The target is a GntR family transcriptional regulator from Rhodobacterales.

Target sequence: MEEDFGKLPVTEVVTRRIQEMIRSGEFPPDAKLPSQRILSERLGVSRASLREALLTLETLGLIRTLPARGTFVTGERTRAPKAGQNWRHDARYSITEVFQTRLVIESEMCRLAAPVMTDVQLAALEAAARTFEQAWRKGDLLAHVEADLDFHSQIADACPNGMLRMFYRSIHDVLTESQRVPIPNTEVSRMEASISEHHAILAALRARNGAMAALTMRTHISNTASIAGALLVEDSEADGP

Starting minibinder sequence: MTEEEKEKQRKILREYIETVQKVMANLEAKAKRSPSGRFSPGDRIDYKALSEGLAELLQELADL

Computed backbone of the complex, before any changes:
């Protein structure tokens, strides 16, 4: 049986290691990274694991791969891809379809969780909201997205509807990516709003107010969708000729 | 309900009211930054619903 310690930790560890090399200035802004062969040898990992790590870092806007030129740390000369241009699941679902699904499912899961979340679960949710803010302030985008996913997943896990929990878990990879995609376009004011939105959701859940929990979650997902380049049904133009 | 329980609830409601007010203020700022200076249709619906929820929270606090 797998001691899956190496598989899951390897890709995640490599991703964090490279993020730290960028944050520390070992790879400064606009610097070209070593080739994938050299970097995989240096880090002691397979090229497949490194490729997955680099794709994640590019989605987050920390690096940019330029065809025929190599992979660069983003900076003044090498800009991160725009939201919508960094969505990697287009073969299956558009970013808009993912956010439409999140809007429907997560707001309802939040409504259903409100009357049943325990004080222990609410304390853990508050910790995720605080980690979300703290990781962003430190420039730790991996921890920031992980805390965001953790916040949403804890609410989903508390939902008493087992079919909704199953749906949420079945699309975990797509949900994870949808939380990375907005990051390159998320300015300070949007991030401050996002932090406030997490706390409003938490407050509604603490108050056992299902309607407000759903509403604050819907507002949060809708605002994030705009930054991710998703066009929600309510935000598109009229039915039009 | 004991006075201790009421005070705990008042604190929870005040924090809740503050978070709703912040979300509403952020929607207002988003509207002012937009080309039209107005809420999008979806944001207008959300803002109205948040405003109605806020009024209920303020009433609940006053009743404690």
């Amino acid at each position: 049986m797998e001691e899956d310690f190496g598989k899951l930790p390897v890709t995640e560890v490599v991703t964090r290691r490279i993020q730290e090399m960028i944050r520390s200035g070992e790879f400064p802004p606009d610097a070209k990274l070593p080739s994938q062969r050299i970097l995989s040898e240096r880090l002691g990992v397979s090229r497949a694991s490194l490729r997955e790590a680099l794709l994640t870092l590019e989605t987050l806007g920390l690096i940019r791969t330029l065809p025929a030129r190599g992979t660069f740390v983003t900076g003044e000369r090498t800009r991160a891809p725009k939201a919508g241009q960094n969505w990697r699941h287009d073969a299956r679902y558009s970013i808009t379809e993912v956010f439409q699904t999140r809007l429907v499912i997560e707001s309802e899961m939040c409504r259903l969780a409100a009357p049943v979340m325990t004080d222990v679960q609410l304390a853990a949710l508050e910790a995720a909201a605080r980690t979300f803010e703290q990781a962003w302030r430190k420039g730790d985008l991996l921890a920031h997205v992980e805390a965001d996913l953790d916040f949403h997943s804890q609410i989903a896990d508390a939902c008493p509807n087992g079919m909704l929990r199953m749906f949420y878990r079945s699309i975990h990879d797509v949900l994870t990516e949808s939380q990375r995609v907005p990051i390159p376009n998320t300015e300070v004011s949007r991030m401050e709003a996002s932090i406030s939105e997490h706390h409003a959701i938490l407050a509604a859940l603490r108050a056992r107010n299902g309607a407000m929990a759903a509403l604050t979650m819907r507002t949060h997902i809708s605002n994030t969708a705009s930054i991710a380049g998703a066009l929600l049904v309510e935000d598109s133009e009229a039915d039009g000729p | 309900m004991t006075e201790e329980e009421k005070e705990k609830q008042r604190k929870i409601l005040r924090e809740y009211i503050e978070t709703v007010q912040k979300v509403m203020a952020n929607l207002e700022a988003k509207a002012k930054r937009s080309p039209s200076g107005r809420f999008s249709p979806g944001d207008r619906i959300d803002y109205k619903a948040l405003s109605e929820g806020l009024a209920e929270l303020l009433q609940e606090l006053a009743d404690l």

Every structure and binding outcome here is a computational prediction, not a laboratory measurement.

## Position 50

Problem: Should the binder with L to V at position 50 bind worse than the starting design?

Solution: Yes, it is predicted to bind far worse. L50, on the binder's second helix, rests against target L215, and the mutant cannot be placed reliably on the target. Valine is shorter and less suited to helices, so it may fail to maintain this hydrophobic contact.

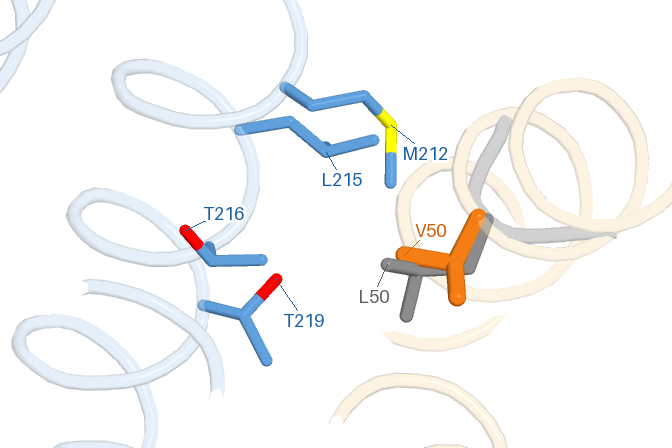
L to V at position 50, overlaid on the earlier pose, with the old side chain gray, the new one orange and target residues, including L215, blue. Each close-up shows one of several predicted models, with close polar atoms joined by dashes; the text goes by what most predictions agree on, which may be fewer bonds.

## Position 53

Problem: Does the mutant with G to R at position 53 lose affinity?

Solution: Yes, predicted affinity falls sharply. G53, on the second helix, only grazes target M212, and with arginine the binding mode becomes uncertain. A long, charged side chain may be a poor neighbour for that nonpolar methionine.

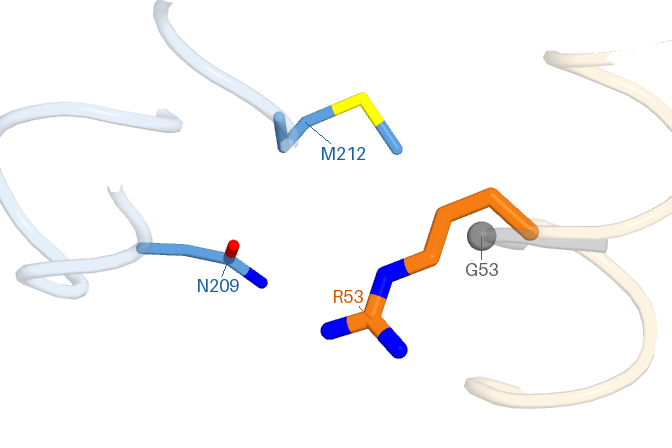
G to R at position 53, near target N209 and M212.

## Positions 12 and 42

Problem: With I to V at position 12 and G to D at position 42, does the binder hold on any differently?

Solution: Yes, its modelled hold weakens, and no dependable complex emerges. Beforehand, binder I12 has no lasting contact and G42 brushes target D235. Placing one aspartate beside another could cause repulsion, although the two mutations cannot be judged separately.

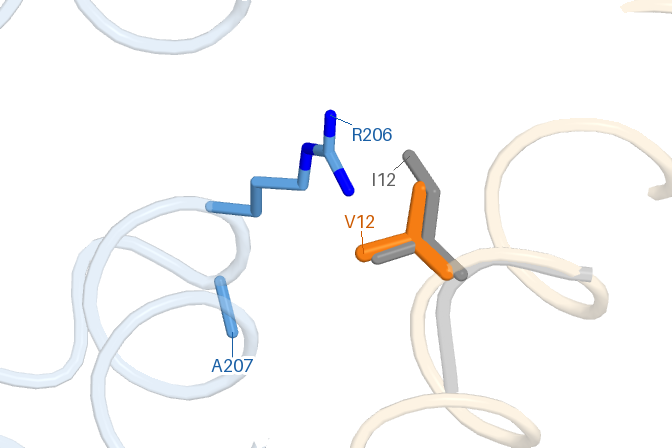
I to V at position 12, overlaid on the earlier pose near target R206 and A207.

## Position 27

Problem: Would you expect L to F at position 27 to destabilise the complex?

Solution: Yes, the complex is predicted to be less stable. L27, on the binder's first helix, lies against target T219. The rigid phenylalanine ring may fit less well in this design, but the mutant's placement is too uncertain to show why.

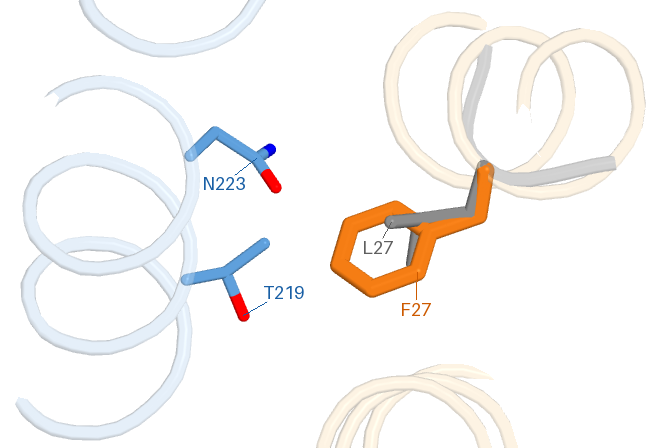
L to F at position 27, overlaid on the earlier pose near target T219 and N223.

## Position 46

Problem: Could D to G at position 46 boost binding?

Solution: No, predicted binding drops steeply, with no clear docking arrangement. Binder D46 touches target L215, forms a salt bridge with R218 and hydrogen bonds to T219. Glycine has no side chain to do this work, and its flexibility may also loosen the second helix.

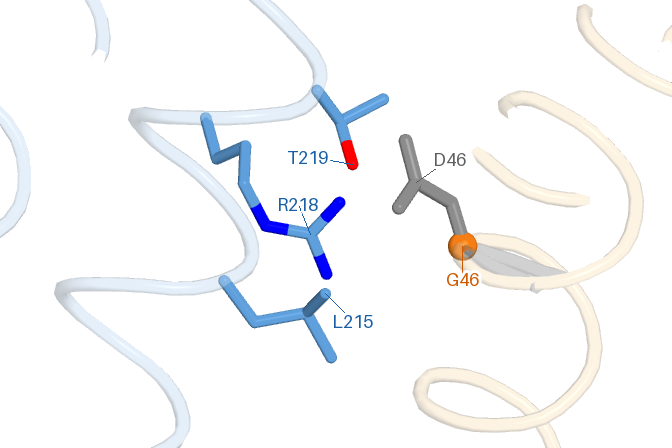
D to G at position 46, overlaid on the earlier pose near target L215, R218 and T219.

## Position 53 again

Problem: Is the mutant with G to W at position 53 a poorer binder than the working design?

Solution: Yes, it is predicted to be poorer. Glycine's faint contact with target M212 gives way to an unresolved complex. Tryptophan is hydrophobic, but its broad double ring may be awkward to accommodate here.

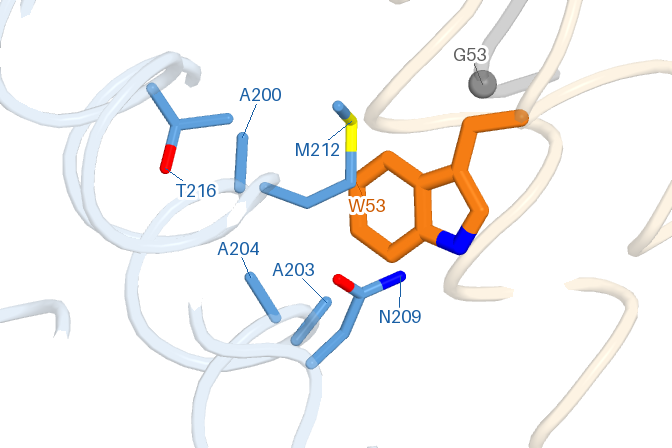
G to W at position 53, with target residues including A203, N209 and M212.

## Positions 23 and 27

Problem: Should V to A at position 23, together with L to P at position 27, make binding worse?

Solution: Yes, far worse in the prediction, which finds no convincing fit. Binder V23 normally meets target E197, and binder L27 meets T219. Alanine offers less packing surface and proline tends to break helices, so either could be responsible. The starting sequence remains the working design.

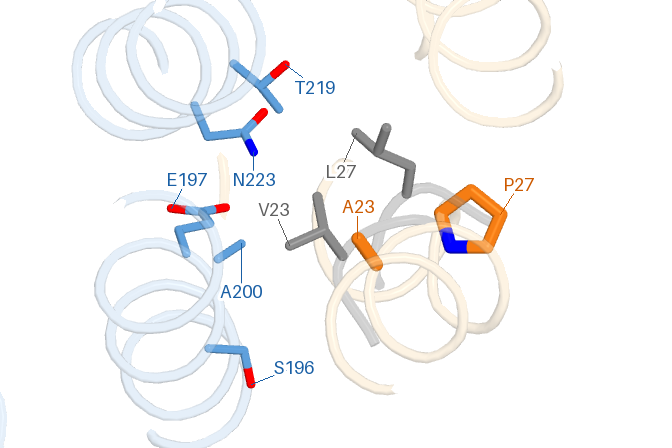
V to A at position 23 and L to P at position 27, overlaid on the earlier pose near target E197 and T219.

## Positions 42 and 46

Problem: Does the mutant with G to T at position 42 and D to H at position 46 lose affinity?

Solution: No, it gains a great deal of predicted affinity and becomes the working design. Where G42 hardly reaches target D235, T42 makes both backbone and side-chain hydrogen bonds with it. Binder H46 gives up aspartate's salt bridge to target R218 and hydrogen bond to T219, instead nestling against L215, R218 and T219 and hydrogen bonding to S222. The new bonds and broader packing plausibly outweigh the lost charge pair, but neither mutation can take the credit alone.

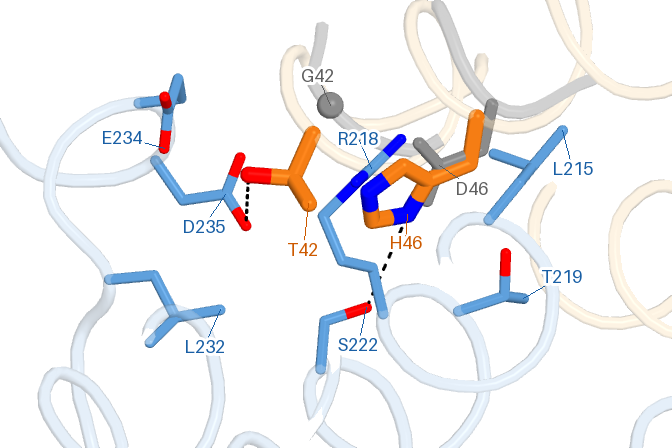
G to T at position 42 and D to H at position 46, with target R218, T219, S222 and D235.

## Positions 23 and 45

Problem: If we swap in V to A at position 23 and I to V at position 45, does the binder's hold change?

Solution: Yes, it loses much of its predicted hold and has no well-defined position on the target. Binder V23 sits against target E197, while I45 only skims target E234. Both mutations trim nonpolar side chains, which may weaken packing at the interface or within the binder.

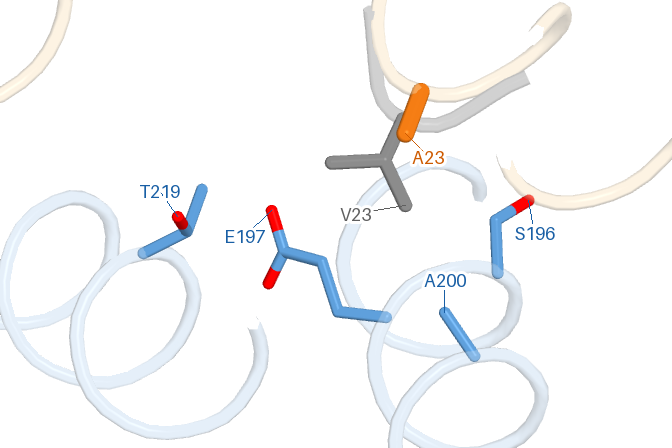
V to A at position 23, overlaid on the earlier pose near target S196, E197 and A200.

## Position 16

Problem: Would you expect Y to L at position 16 to destabilise the complex?

Solution: No, the modelled complex is more stable, and the mutation joins the working design. Binder Y16 covers target A203, A204 and A207. Leucine keeps A203 and A204 and reaches M212, while binder I12 takes over A207 and binder H46 loses touch with L215. A patch of alanines and methionine probably suits a compact, wholly nonpolar side chain better than a ring tipped with a hydroxyl.

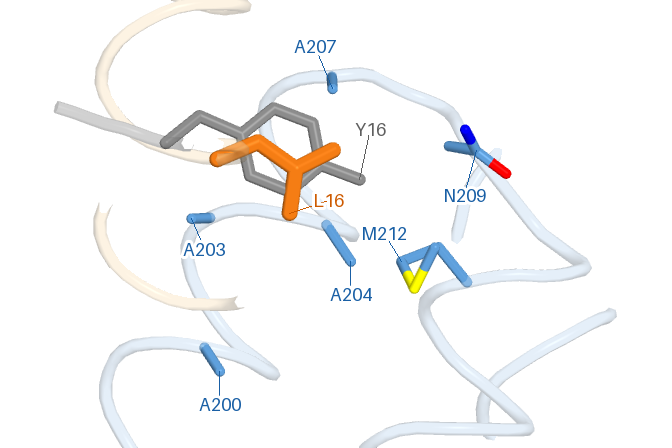
Y to L at position 16, beside target A203, A204, A207 and M212.

## Positions 19 and 33

Problem: Could T to A at position 19, with R to K at position 33, strengthen binding?

Solution: No, predicted binding stays level, and neither is kept. Binder T19 contacts target H199 and A200, whereas alanine retains only A200. Lysine, like arginine, just grazes target S189. The H199 contact therefore looks dispensable.

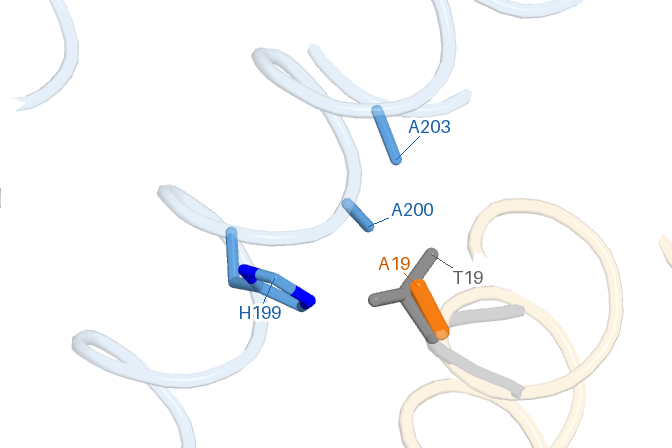
T to A at position 19, near target H199, A200 and A203.

## Positions 41 and 46

Problem: Is the mutant with P to G at position 41 and H to D at position 46 a poorer binder?

Solution: No, it is computed to be about equivalent, so the working design stands. Proline's packing against target E234 and D235 becomes a backbone hydrogen bond to D235. Histidine's packing against target R218 and T219 becomes a salt bridge to R218. Position 46 seems able to engage that arginine by shape or by charge, though the two mutations could be offsetting each other.

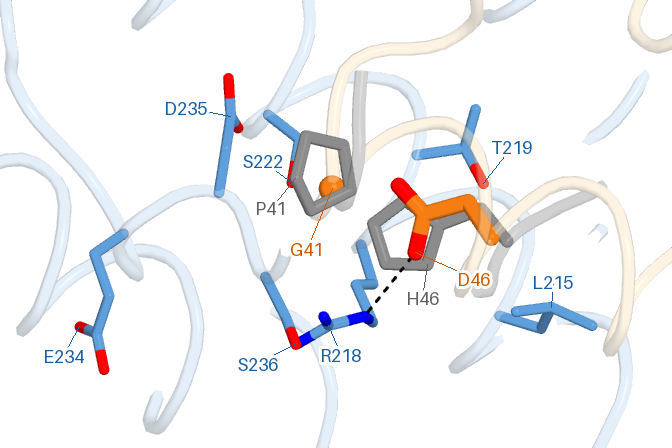
P to G at position 41 and H to D at position 46, with target R218, T219, E234 and D235.

## Position 23

Problem: Should the mutant with V to I at position 23 bind worse than the working design?

Solution: No, it is expected to bind about the same, and valine stays. Isoleucine preserves the contact with target E197 and extends to S196, A200 and T216. There appears to be room for the extra carbon, but touching more of the target brings no clear predicted benefit.

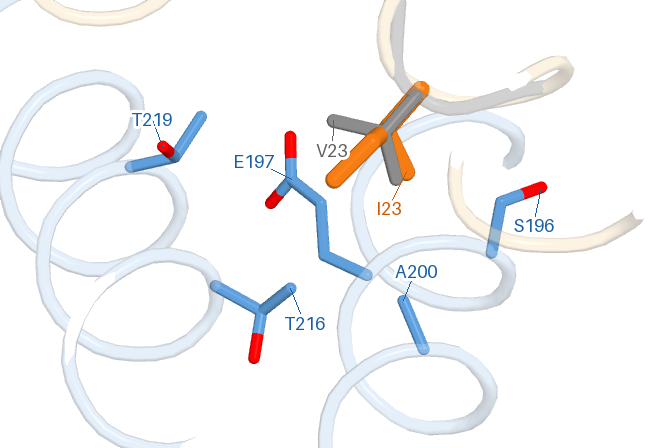
V to I at position 23, among target S196, E197, A200 and T216.

## Position 33

Problem: Does R to E at position 33 cost the binder affinity?

Solution: No, predicted affinity is preserved, and the working design is unchanged. Arginine makes only glancing contact with target S189, and glutamate has no consistent partner. Indifference to a charge reversal suggests that this position is peripheral.

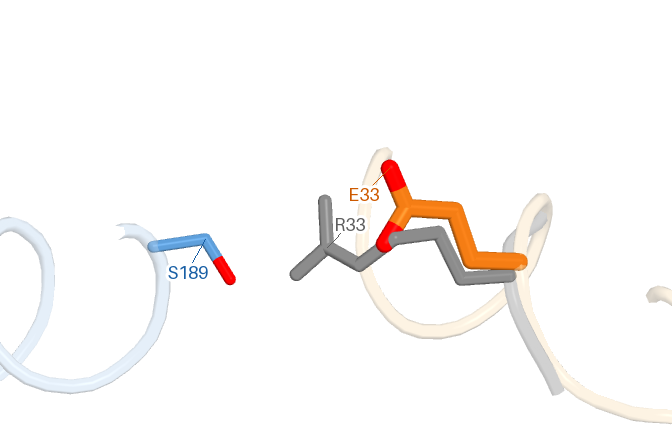
R to E at position 33, near target S189.

## Position 42

Problem: With T to G at position 42, does the binder hold on any differently?

Solution: Not really; its predicted hold is much as before, and threonine stays. Glycine loses the side-chain hydrogen bond to target D235 but retains the backbone one. The threonine hydroxyl thus seems unnecessary in this design, even though it arrived as part of a large improvement.

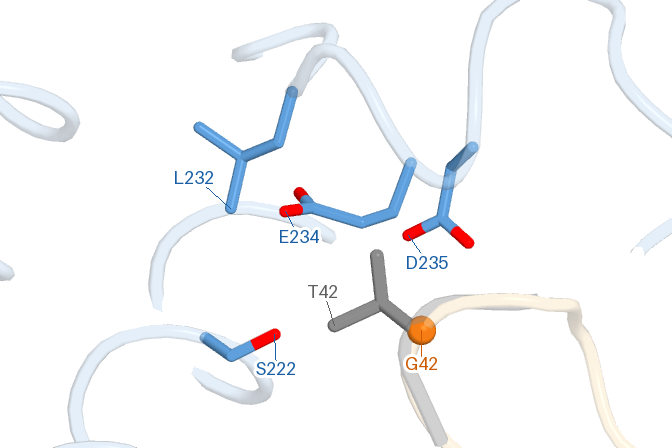
T to G at position 42, near target L232, E234 and D235.

## Positions 27 and 40

Problem: Would you expect L to Y at position 27, plus S to Y at position 40, to destabilise the complex?

Solution: No, computed stability is about the same, and neither is adopted. Y27 keeps leucine's contact with target T219 and also touches and hydrogen bonds to N223. Binder K30 loses its own bond to N223, so the exchange may cancel out. Binder T19 picks up target A203, while loop position 40 loses its faint contact with D235. Despite the earlier phenylalanine result, a ring can apparently fit at position 27.

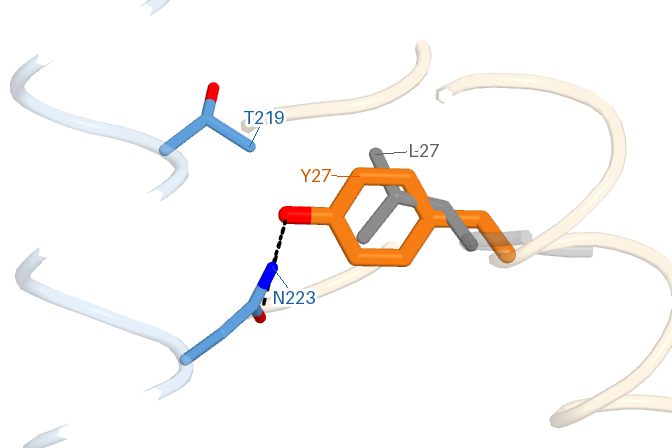
L to Y at position 27, beside target T219 and N223.

## Positions 40 and 53

Problem: Could S to K at position 40, with G to L at position 53, boost binding?

Solution: No, predicted binding stays level, and the pair is set aside. K40 turns serine's fleeting contact with target D235 into packing and a salt bridge. L53 settles against target A211 and M212, where glycine only brushes M212, and binder T42 gains packing against L232 and D235. These contacts do not explain the lack of improvement, but they suggest that position 53 can accept more than glycine.

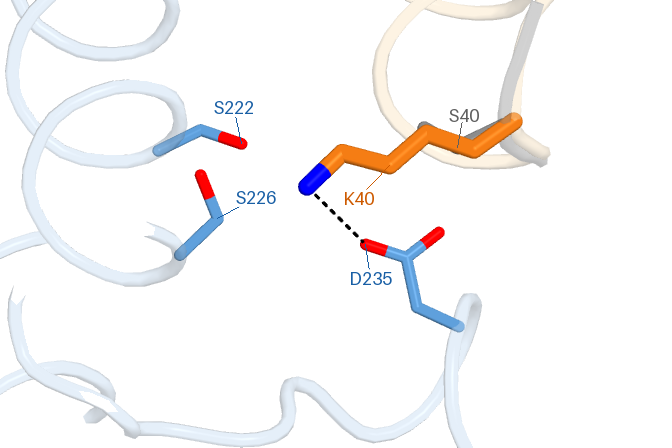
S to K at position 40, with target S222, S226 and D235.

## What this target wants

The best design overall carries G to T at position 42, D to H at position 46 and Y to L at position 16. It is predicted to bind far better than the start, with a confidently modelled interface.

Final sequence: MTEEEKEKQRKILRELIETVQKVMANLEAKAKRSPSGRFSPTDRIHYKALSEGLAELLQELADL

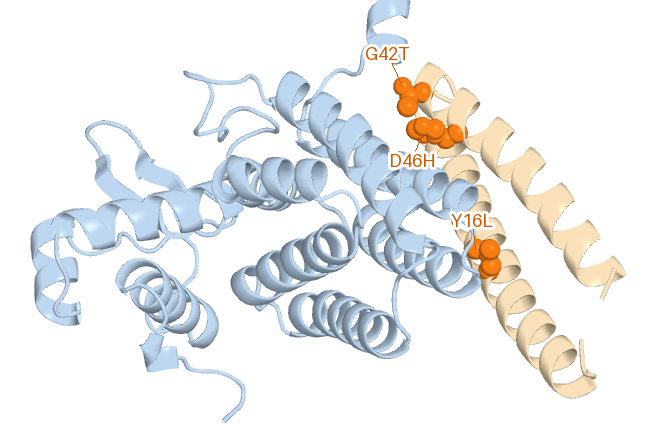
The final complex, with the target pale blue, the binder pale orange and side chains that differ from the start as orange spheres.

On the binder's first helix, the predictions favor nonpolar side chains over target A203, A204, A207 and M212, supplied by I12, L16 and V20, with leucine preferred to tyrosine at position 16. Valine or isoleucine suits position 23, against target E197. Further along, binder L27 meets T219 and binder K30 hydrogen bonds to N223.

On the second helix, they favor leucine at position 50 against target L215, histidine or aspartate at position 46 facing R218, and a backbone hydrogen bond from around position 42 to D235. Binder positions 19, 33 and 40 appear forgiving.

The predictions disfavor valine at position 50, glycine at 46, phenylalanine at 27, and arginine or tryptophan at 53, all tested only in the starting design. Alanine at 23, proline at 27 and aspartate at 42 also warrant caution, though each appears only alongside another mutation. Once the main contacts are in place, adding more does not necessarily improve predicted binding.